# Reading a nanobody interface on a bacterial sulfurtransferase

The nanobody studied here covers a patch of helices and loops on a bacterial sulfurtransferase. On this surface, serines and valines lie among charged arginine, lysine and glutamate side chains.

Target sequence: MSDTMTPEELEQKLKGGNPPQVLDVRRKTDRESDPAMIPGAEWKDPEQVGEWGAALGSREVVVYCARGGSVSRSVQENLRQKNIDAKFIEGGLEAWKRSGRSVEKP

Starting nanobody: QVQLVESGGGLVRPGGSLRLSCAASGSISSFDSMGWYRQAPGKQRELVARIFDDGSTLYADSVKGRFTISRDNAKNAVYLQMNSLKPEDTAVYYCNAERESRSYTEYWGQGTQVTVSS

A model of the two together, with the target as the first chain:
């Protein structure tokens, strides 16, 4: 079972008929240093995953952090305990940007 | 190379407290995060708590409000304060450290048994 998704795979899903919910789970400090986001993403505080995770609907969930590491894994592990099969982006926002894909500024 | 050694486990009655410690052979400031997992017999290992290099934390829902993860750079250790313990907290608790700067690497301790029983 794959825990991750590449930027290319996410882009293909976003173009499809049932795009996933994309959640930016970067820590506040990482967001402040780089406010750009994957288009359509919503920021969710990783420290509050217990609260907002319980309120997620049935849409497919993809999360990302700055580099696709510990924060994304920990958020995914919490969501899995809630039976939410979330994936995280390999390499996070850095990989998305390095691949040449566009970002949104708030 | 990197060694993580847990201590502080034991037998405790429901409602009691324990403090787990994880001592590292290298500086804990070199890790992007450290945390605790637990595994009960017949169950999958699950994340209990994680502390990141900026001090932020993440907890399993079942322990939030009862457990507190902390780090002490002077003592080069990570702690898990476990209060209001319940029988369902019975498990082997494992310390984990992650490093992500060039490539993902994780390190595990050998585990310490926590038993909550009348």
């Amino acid at each position: 079972m794959s825990d991750t998704m590449t930027p290319e795979e996410l882009e293909q899903k976003l173009k499809g008929g049932n795009p996933p919910q994309v959640l930016d789970v970067r820590r506040k400090t990482d967001r402040e240093s780089d406010p750009a986001m994957i288009p359509g993403a919503e920021w969710k505080d990783p420290e509050q995953v217990g609260e907002w995770g319980a309120a997620l609907g049935s849409r497919e969930v993809v999360v990302y952090c700055a580099r696709g590491g510990s924060v994304s894994r920990s958020v995914q592990e919490n969501l899995r305990q809630k039976n939410i099969d979330a994936k995280f982006i390999e390499g996070g926002l850095e990989a998305w940007k390095r691949s040449g894909r566009s970002v949104e500024k708030p | 190379q990197v060694q993580l050694v847990e201590s502080g486990g034991g037998l405790v009655r429901p409602g009691g407290s324990l403090r787990l410690s994880c001592a590292a052979s290298g500086s804990i400031s070199s890790f992007d995060s450290m945390g605790w997992y637990r595994q009960a017999p017949g169950k999958q290992r699950e994340l209990v708590a994680r502390i990141f290099d900026d001090g932020s934390t993440l907890y399993a829902d079942s322990v939030k409000g009862r457990f507190t993860i902390s780090r002490d750079n002077a003592k080069n250790a990570v702690y898990l304060q476990m209060n209001s313990l319940k029988p369902e907290d019975t498990a082997v608790y494992y310390c984990n450290a992650e490093r992500e700067s060039r490539s993902y690497t994780e390190y595990w301790g050998q585990g310490t048994q926590v038993t909550v029983s009348s």

Every structure and binding outcome below is a computer prediction, with nothing measured. Residues are numbered sequentially along each chain, without an antibody numbering scheme. Each mutant is made from, and compared with, the incumbent, meaning the best design so far.

## 1. Asp53→Pro

Problem: What does Asp53→Pro do in the binder's CDR2?

Solution: The modelled interface deteriorates sharply. Asp53 forms a salt bridge with target Arg27, whereas the mutant cannot be placed reliably. Proline removes the charge and restricts the backbone, which may distort the loop.

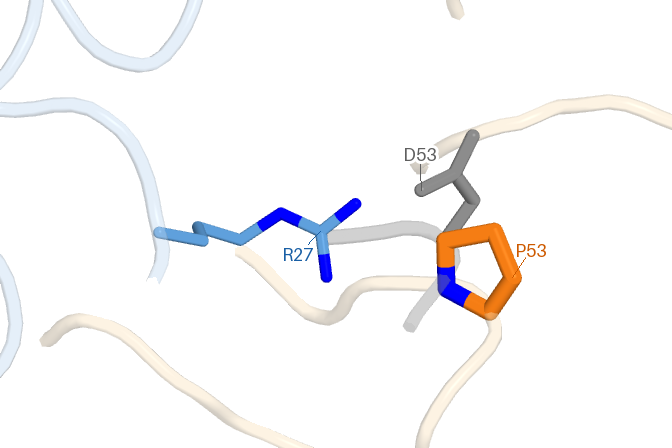
Asp53→Pro beside target Arg27, with the old side chain gray, the new one orange and the target blue. These views use one predicted model apiece and draw its polar contacts as dashes; the text goes by what most predictions agree on, which may be fewer bonds.

## 2. Phe52→Ile + Asp54→Glu

Problem: How does CDR2 respond to Phe52→Ile + Asp54→Glu?

Solution: The mutant ranks far lower. In the incumbent, Phe52 rests against target Arg27, Ser70 and Val71, and Asp54 pairs with that arginine. No dependable binding geometry emerges for the mutant, and either mutation could be responsible.

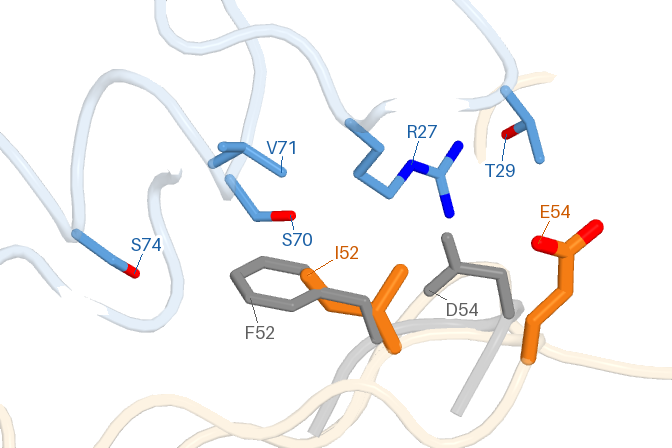
Phe52→Ile + Asp54→Glu near target Arg27, Thr29, Ser70, Val71 and Ser74.

## 3. Leu58→Lys

Problem: What follows when Leu58→Lys adds a positive charge to CDR2?

Solution: The change is computed to be strongly unfavorable. Leu58 nestles against target Val49, Ser74 and Val75, and with lysine the binder's placement becomes uncertain. Burying a charge beside valines is probably costly.

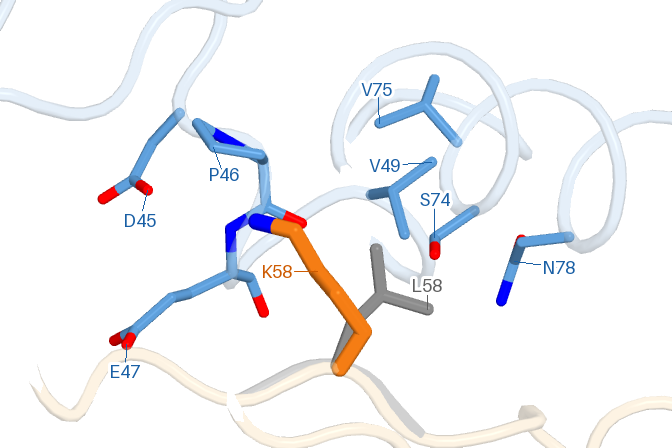
Leu58→Lys laid onto the incumbent's pose, near target Val49, Ser74 and Val75.

## 4. Tyr104→Phe

Problem: What is the effect of removing a CDR3 hydroxyl with Tyr104→Phe?

Solution: The modelled interface improves, making this mutant the incumbent. The ring trades contact with target Arg73 for Arg67 and Gly69. Binder Glu98 gains a hydrogen bond to the backbone of target Ser70, while target Arg67 gains contact with binder Glu100 and loses its salt bridge to binder Asp32. The benefit may come from CDR3 settling differently.

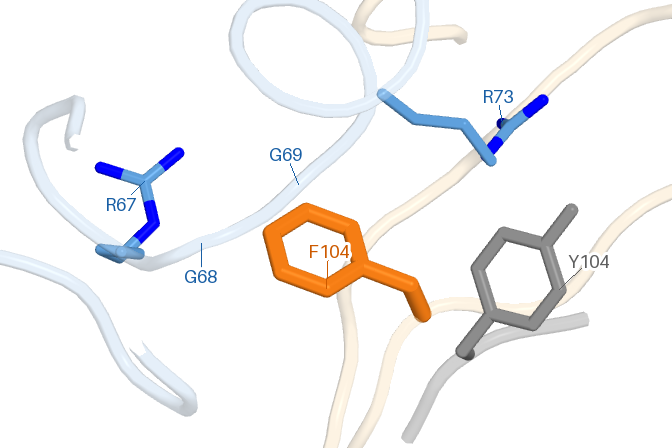
Tyr104→Phe with target Arg67, Gly68, Gly69 and Arg73.

## 5. Phe52→Leu

Problem: How does Phe52→Leu, an aromatic-to-aliphatic swap in CDR2, fare?

Solution: It is expected to reduce affinity greatly. Phenylalanine covers target Arg27, Ser70 and Val71, but the leucine mutant yields no trustworthy complex. Hydrophobicity alone seems unable to replace the flat ring.

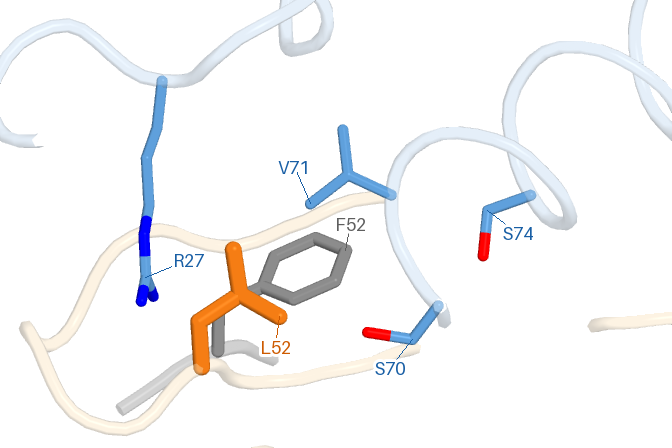
Phe52→Leu facing target Arg27, Ser70, Val71 and Ser74.

## 6. Phe52→Thr

Problem: What about the smaller, more polar Phe52→Thr?

Solution: This mutant ranks far worse. Its position on the target is unresolved, and threonine is probably too short to span target Arg27, Ser70 and Val71 as the ring does.

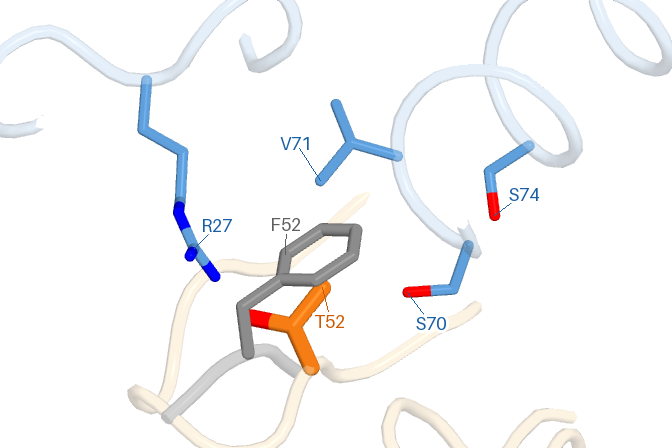
Phe52→Thr amid target Arg27, Ser70, Val71 and Ser74.

## 7. Ser56→Tyr

Problem: What happens when Ser56→Tyr enlarges a CDR2 side chain?

Solution: The modelled interface deteriorates severely. Ser56 sits against target Glu47, and with tyrosine no convincing arrangement is found. The site may lack room for a ring.

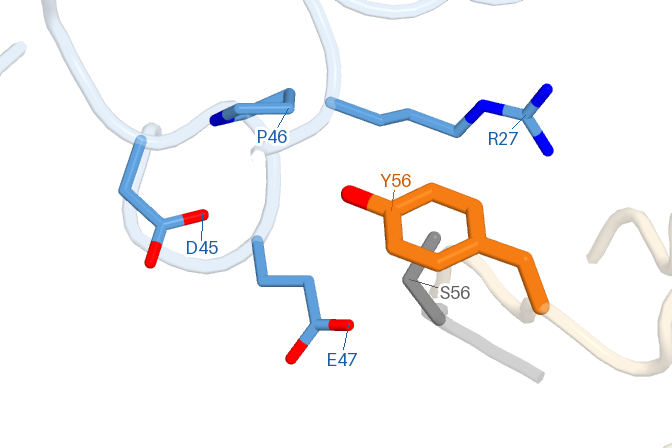
Ser56→Tyr near target Arg27, Asp45, Pro46 and Glu47.

## 8. Tyr59→His

Problem: Where does Tyr59→His, at the end of CDR2, rank?

Solution: It ranks lower. The backbone of Tyr59 hydrogen-bonds to target Asn78, which histidine only grazes. Because that bond uses the main chain, the tyrosine ring may help indirectly by holding it in position.

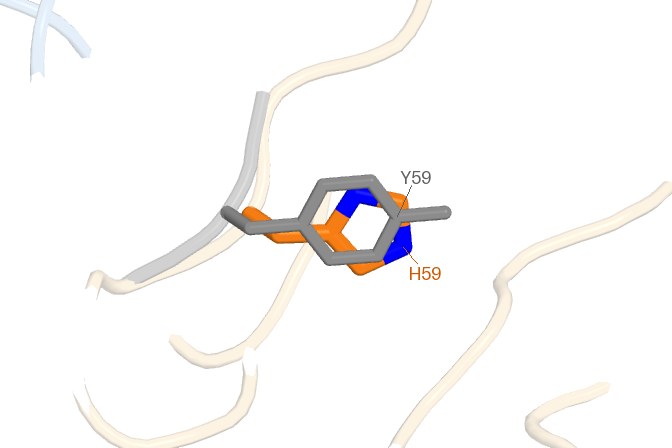
Tyr59→His, with no target residue close enough to be drawn.

## 9. Leu58→Ile + Glu98→Met

Problem: What comes of Leu58→Ile + Glu98→Met, in CDR2 and CDR3 respectively?

Solution: The pair is expected to enhance affinity, and both mutations are carried forward. Ile58 keeps contact with target Ser74 but exchanges Val49 and Val75 for Pro46. Met98 lies against target Ser70 and Arg73, giving up glutamate's hydrogen bonds to the former and salt bridge to the latter.

Binder Glu100 leaves target Arg67 to touch Gly69 and hydrogen-bond to Ser70, perhaps taking over the polar role of Glu98. Hydrogen bonds from binder Glu46 to target Gln81 and from binder Asp54 to target Thr29 disappear. Neither mutation can be credited alone.

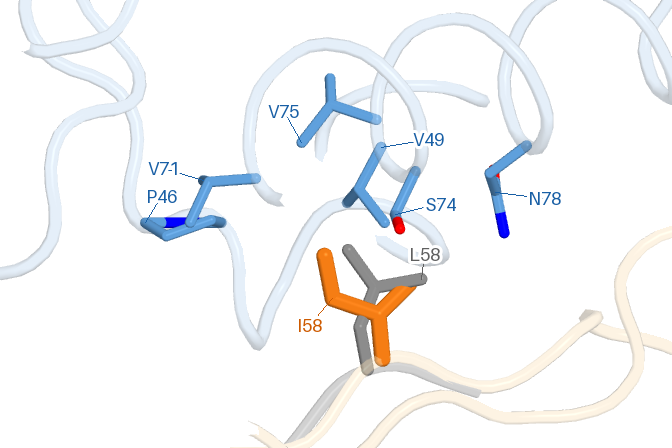
Leu58→Ile among target Pro46, Val49, Ser74 and Val75.

## 10. Asp53→Tyr

Problem: How does Asp53→Tyr, replacing a CDR2 acid with a ring, compare?

Solution: The ranking is essentially unchanged, so the incumbent stays. The salt bridge to target Arg27 gives way to a glancing contact, suggesting that it is dispensable. Other shifts may offset the loss: binder Arg50 meets target Ser70, and the backbone of binder Ser101 bonds to target Arg67.

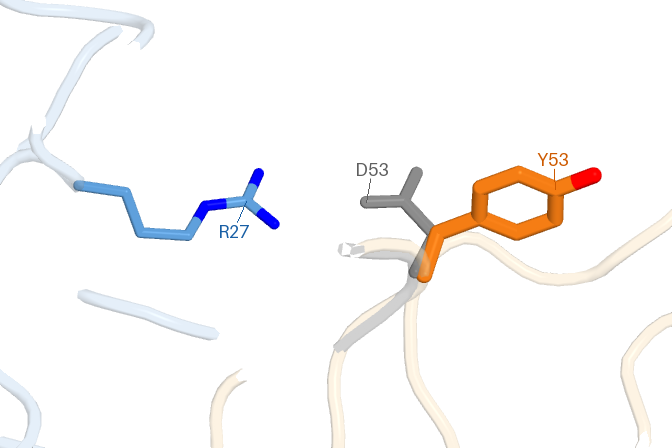
Asp53→Tyr next to target Arg27.

## 11. Phe52→Tyr

Problem: What does adding a hydroxyl through Phe52→Tyr do in CDR2?

Solution: It is computed to be highly unfavorable. Tyrosine keeps the ring's contacts with target Ser70 and Val71, touches Arg27, and adds hydrogen bonds to Ser74 and the Ser70 backbone. These contacts do not explain the drop, though stripping water from the hydroxyl may cost more than the new bonds return.

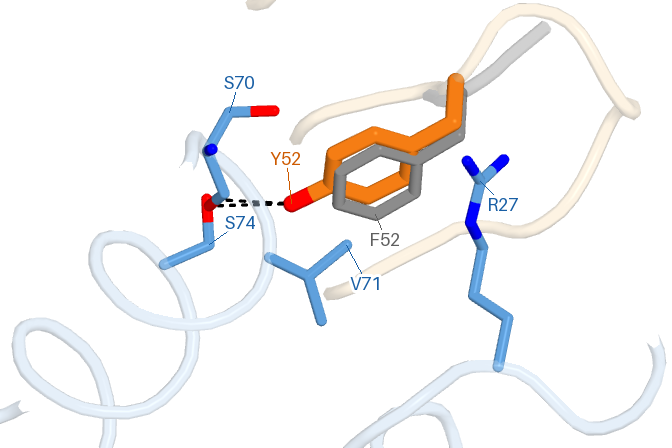
Phe52→Tyr with target Arg27, Ser70, Val71 and Ser74.

## 12. Asp54→Gly + Thr57→Ser

Problem: What results from trimming CDR2 side chains with Asp54→Gly + Thr57→Ser?

Solution: The mutant ranks worse. Gly54 loses aspartate's packing and salt bridge with target Arg27, and binder Asp53 swaps its own bridge to that arginine for a backbone hydrogen bond. Ser57 preserves the backbone bond to target Glu47. Lost charge pairing is a plausible cause, although the mutations are not tested separately.

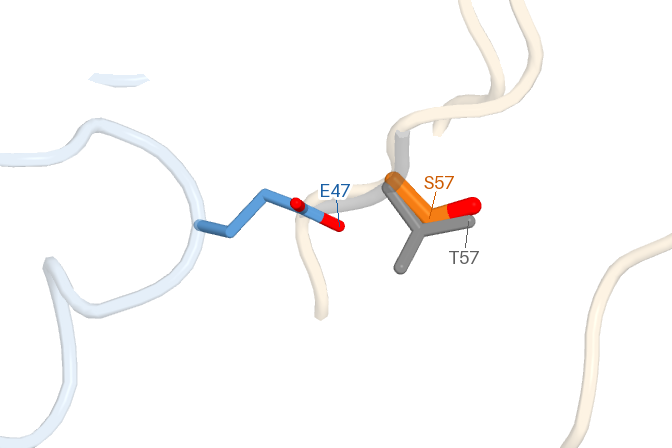
Thr57→Ser beside target Glu47.

## 13. Ser33→Tyr + Phe52→Ser

Problem: How does Ser33→Tyr + Phe52→Ser fare, adding a ring to CDR1 and removing one from CDR2?

Solution: A large loss of affinity is expected. The incumbent's Ser33 hydrogen-bonds to target Ser70, and its Phe52 covers target Ser70 and Val71. The mutant has no credible docked structure. This fits the other results at position 52, leaving the effect of Tyr33 unknown.

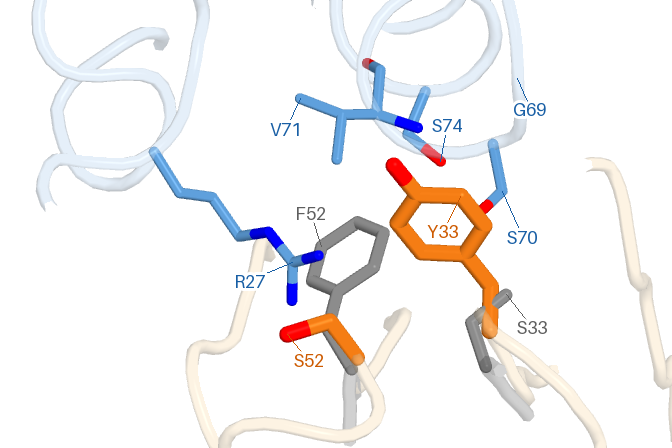
Ser33→Tyr + Phe52→Ser laid onto the incumbent's pose, near target Arg27, Gly69, Ser70 and Val71.

## 14. Phe104→Tyr + Thr105→Val

Problem: What does Phe104→Tyr + Thr105→Val do in CDR3?

Solution: The modelled interface holds about level, and neither mutation is kept. Phe104 leans on target Gly69 and Arg73, whereas tyrosine hydrogen-bonds to Arg73. Neither residue at binder position 105 makes lasting target contact. Phenylalanine's earlier advantage may depend on its neighbors, or valine may compensate.

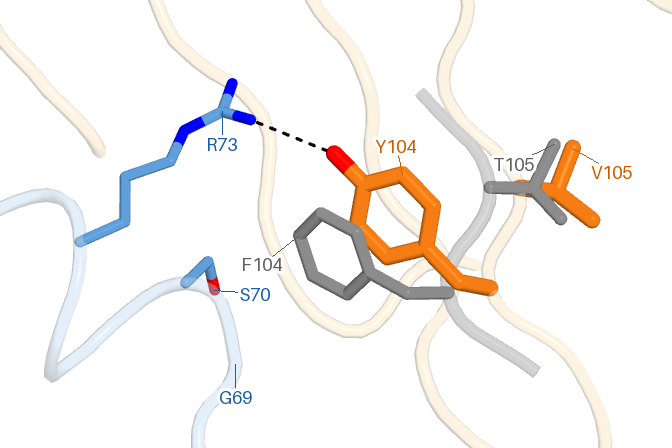
Phe104→Tyr + Thr105→Val near target Gly69, Ser70 and Arg73.

## 15. Phe104→Lys

Problem: How does Phe104→Lys, putting a flexible, charged side chain into CDR3, compare?

Solution: It ranks higher and becomes the incumbent. The ring's packing against target Gly69 and Arg73 is gone, and lysine merely brushes target Arg67, Gly68 and Gly69. Binder Arg50 gains contact with target Ser70 but also approaches the like-charged Arg73. The contacts offer no clear reason for the gain.

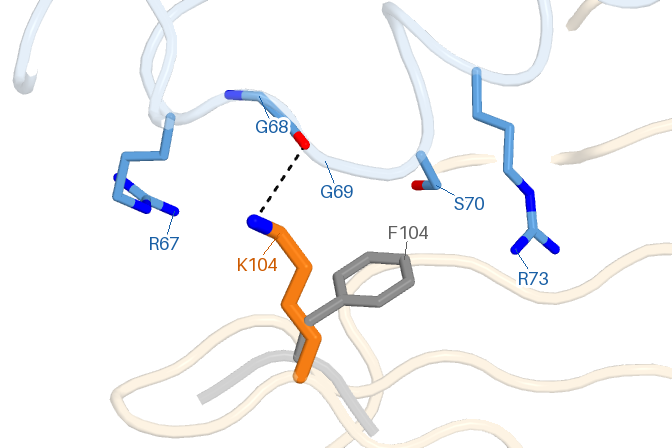
Phe104→Lys with target Arg67, Gly68, Gly69, Ser70 and Arg73.

## 16. Ser56→Asp

Problem: What follows when Ser56→Asp adds an acid to CDR2?

Solution: The mutant ranks far lower. Like serine, aspartate sits against target Glu47, but now negative charges meet and probably repel. Binder Leu47, in the framework, also loses its backbone hydrogen bond to target Gln81. Together with the tyrosine result, this suggests a site suited to a small, neutral residue.

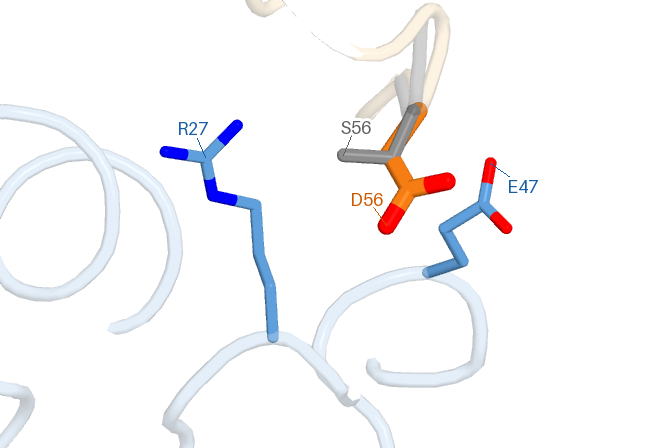
Ser56→Asp near target Arg27 and Glu47.

## 17. Asp53→Glu

Problem: What is the effect of lengthening a CDR2 acid with Asp53→Glu?

Solution: The change is computed to be roughly neutral, and Asp53 stays. Glutamate scarcely reaches target Arg27, so the salt bridge is lost. Since tyrosine is also tolerated, proline's penalty more likely reflects backbone strain than lost charge.

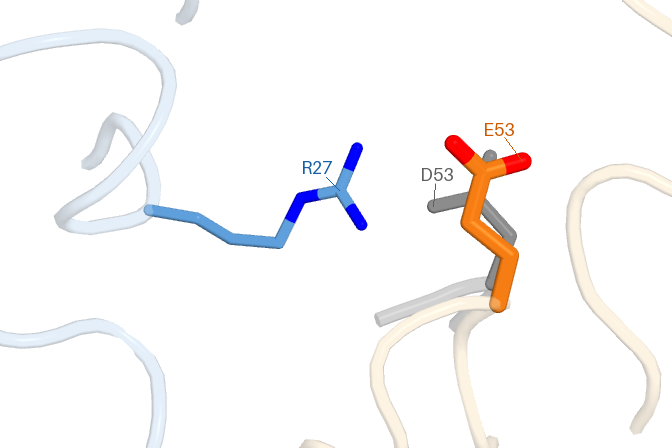
Asp53→Glu alongside target Arg27.

## 18. Phe52→Leu + Thr57→Ser

Problem: How does the current incumbent respond to Phe52→Leu + Thr57→Ser in CDR2?

Solution: The modelled interface deteriorates. Leu52 still touches target Arg27 and Val71 but loses Ser70. Ser57 retains the backbone bond to target Glu47 while dropping threonine's additional hydrogen bond to it. Leucine's earlier result makes it the likelier cause, though serine may contribute.

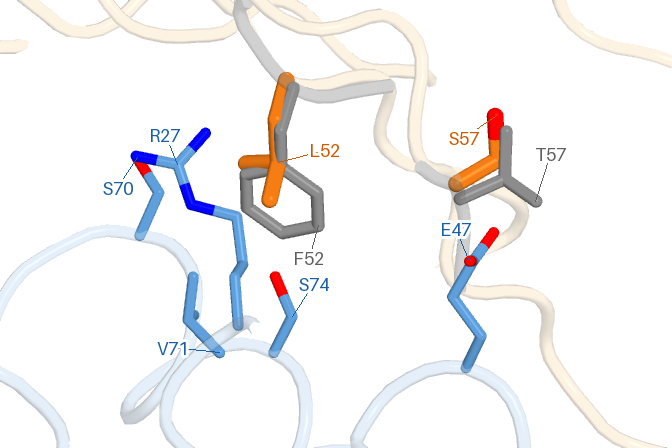
Phe52→Leu + Thr57→Ser with target Arg27, Glu47, Ser70 and Val71.

## 19. Glu100→Leu

Problem: What happens when Glu100→Leu makes a CDR3 position hydrophobic?

Solution: It is expected to reduce affinity. Leucine stays against target Gly69 but cannot reproduce glutamate's hydrogen bonds to the side chain and backbone of target Ser70. Binder Arg50 also loses contact with that serine, which appears to need a polar partner.

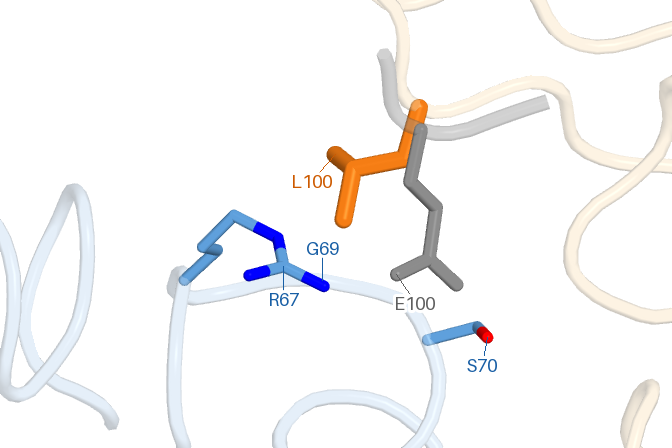
Glu100→Leu near target Arg67, Gly69 and Ser70.

## The final design

The best design overall is mutant 15, which ranks far higher than the starting nanobody and has a confidently predicted interface. It differs from the start by Leu58→Ile + Glu98→Met + Tyr104→Lys.

Final nanobody: QVQLVESGGGLVRPGGSLRLSCAASGSISSFDSMGWYRQAPGKQRELVARIFDDGSTIYADSVKGRFTISRDNAKNAVYLQMNSLKPEDTAVYYCNAMRESRSKTEYWGQGTQVTVSS

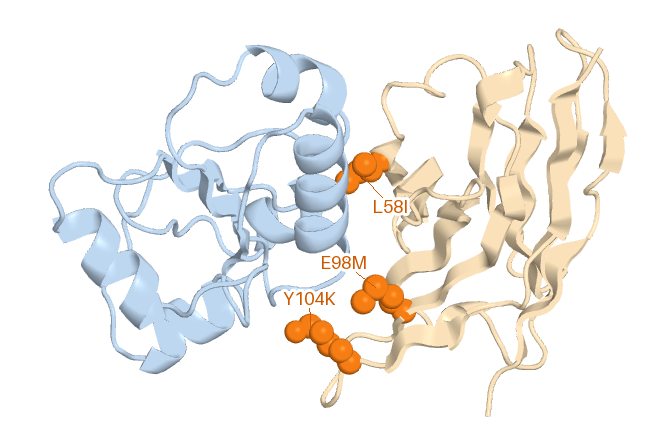
The whole final complex, with the target pale blue, the binder pale orange and side chains that differ from the start as orange spheres.

## What this target wants from a binder

The predictions favor an interface built around the binder's CDR2. Phe52 supplies a plain aromatic ring over target Arg27, Ser70 and Val71. Around it, they favor a small, neutral residue at binder position 56, a hydrophobic one at 58, tyrosine at 59 and probably an acid at 54. Position 53 accepts aspartate, glutamate or tyrosine. Framework residues Tyr37, Leu47, Asp61 and Lys64 also contact the target, but their preferences are untested.

In CDR3, the predictions favor Glu100 as a hydrogen-bond partner for target Ser70, and Met98 when accompanied by Ile58. Binder position 104 needs no ring, and lysine is preferred there despite little contact.

The binder changes they disfavor are replacing Phe52, even with tyrosine, and introducing proline at 53, bulk or negative charge at 56, lysine at 58, histidine at 59 or leucine at 100.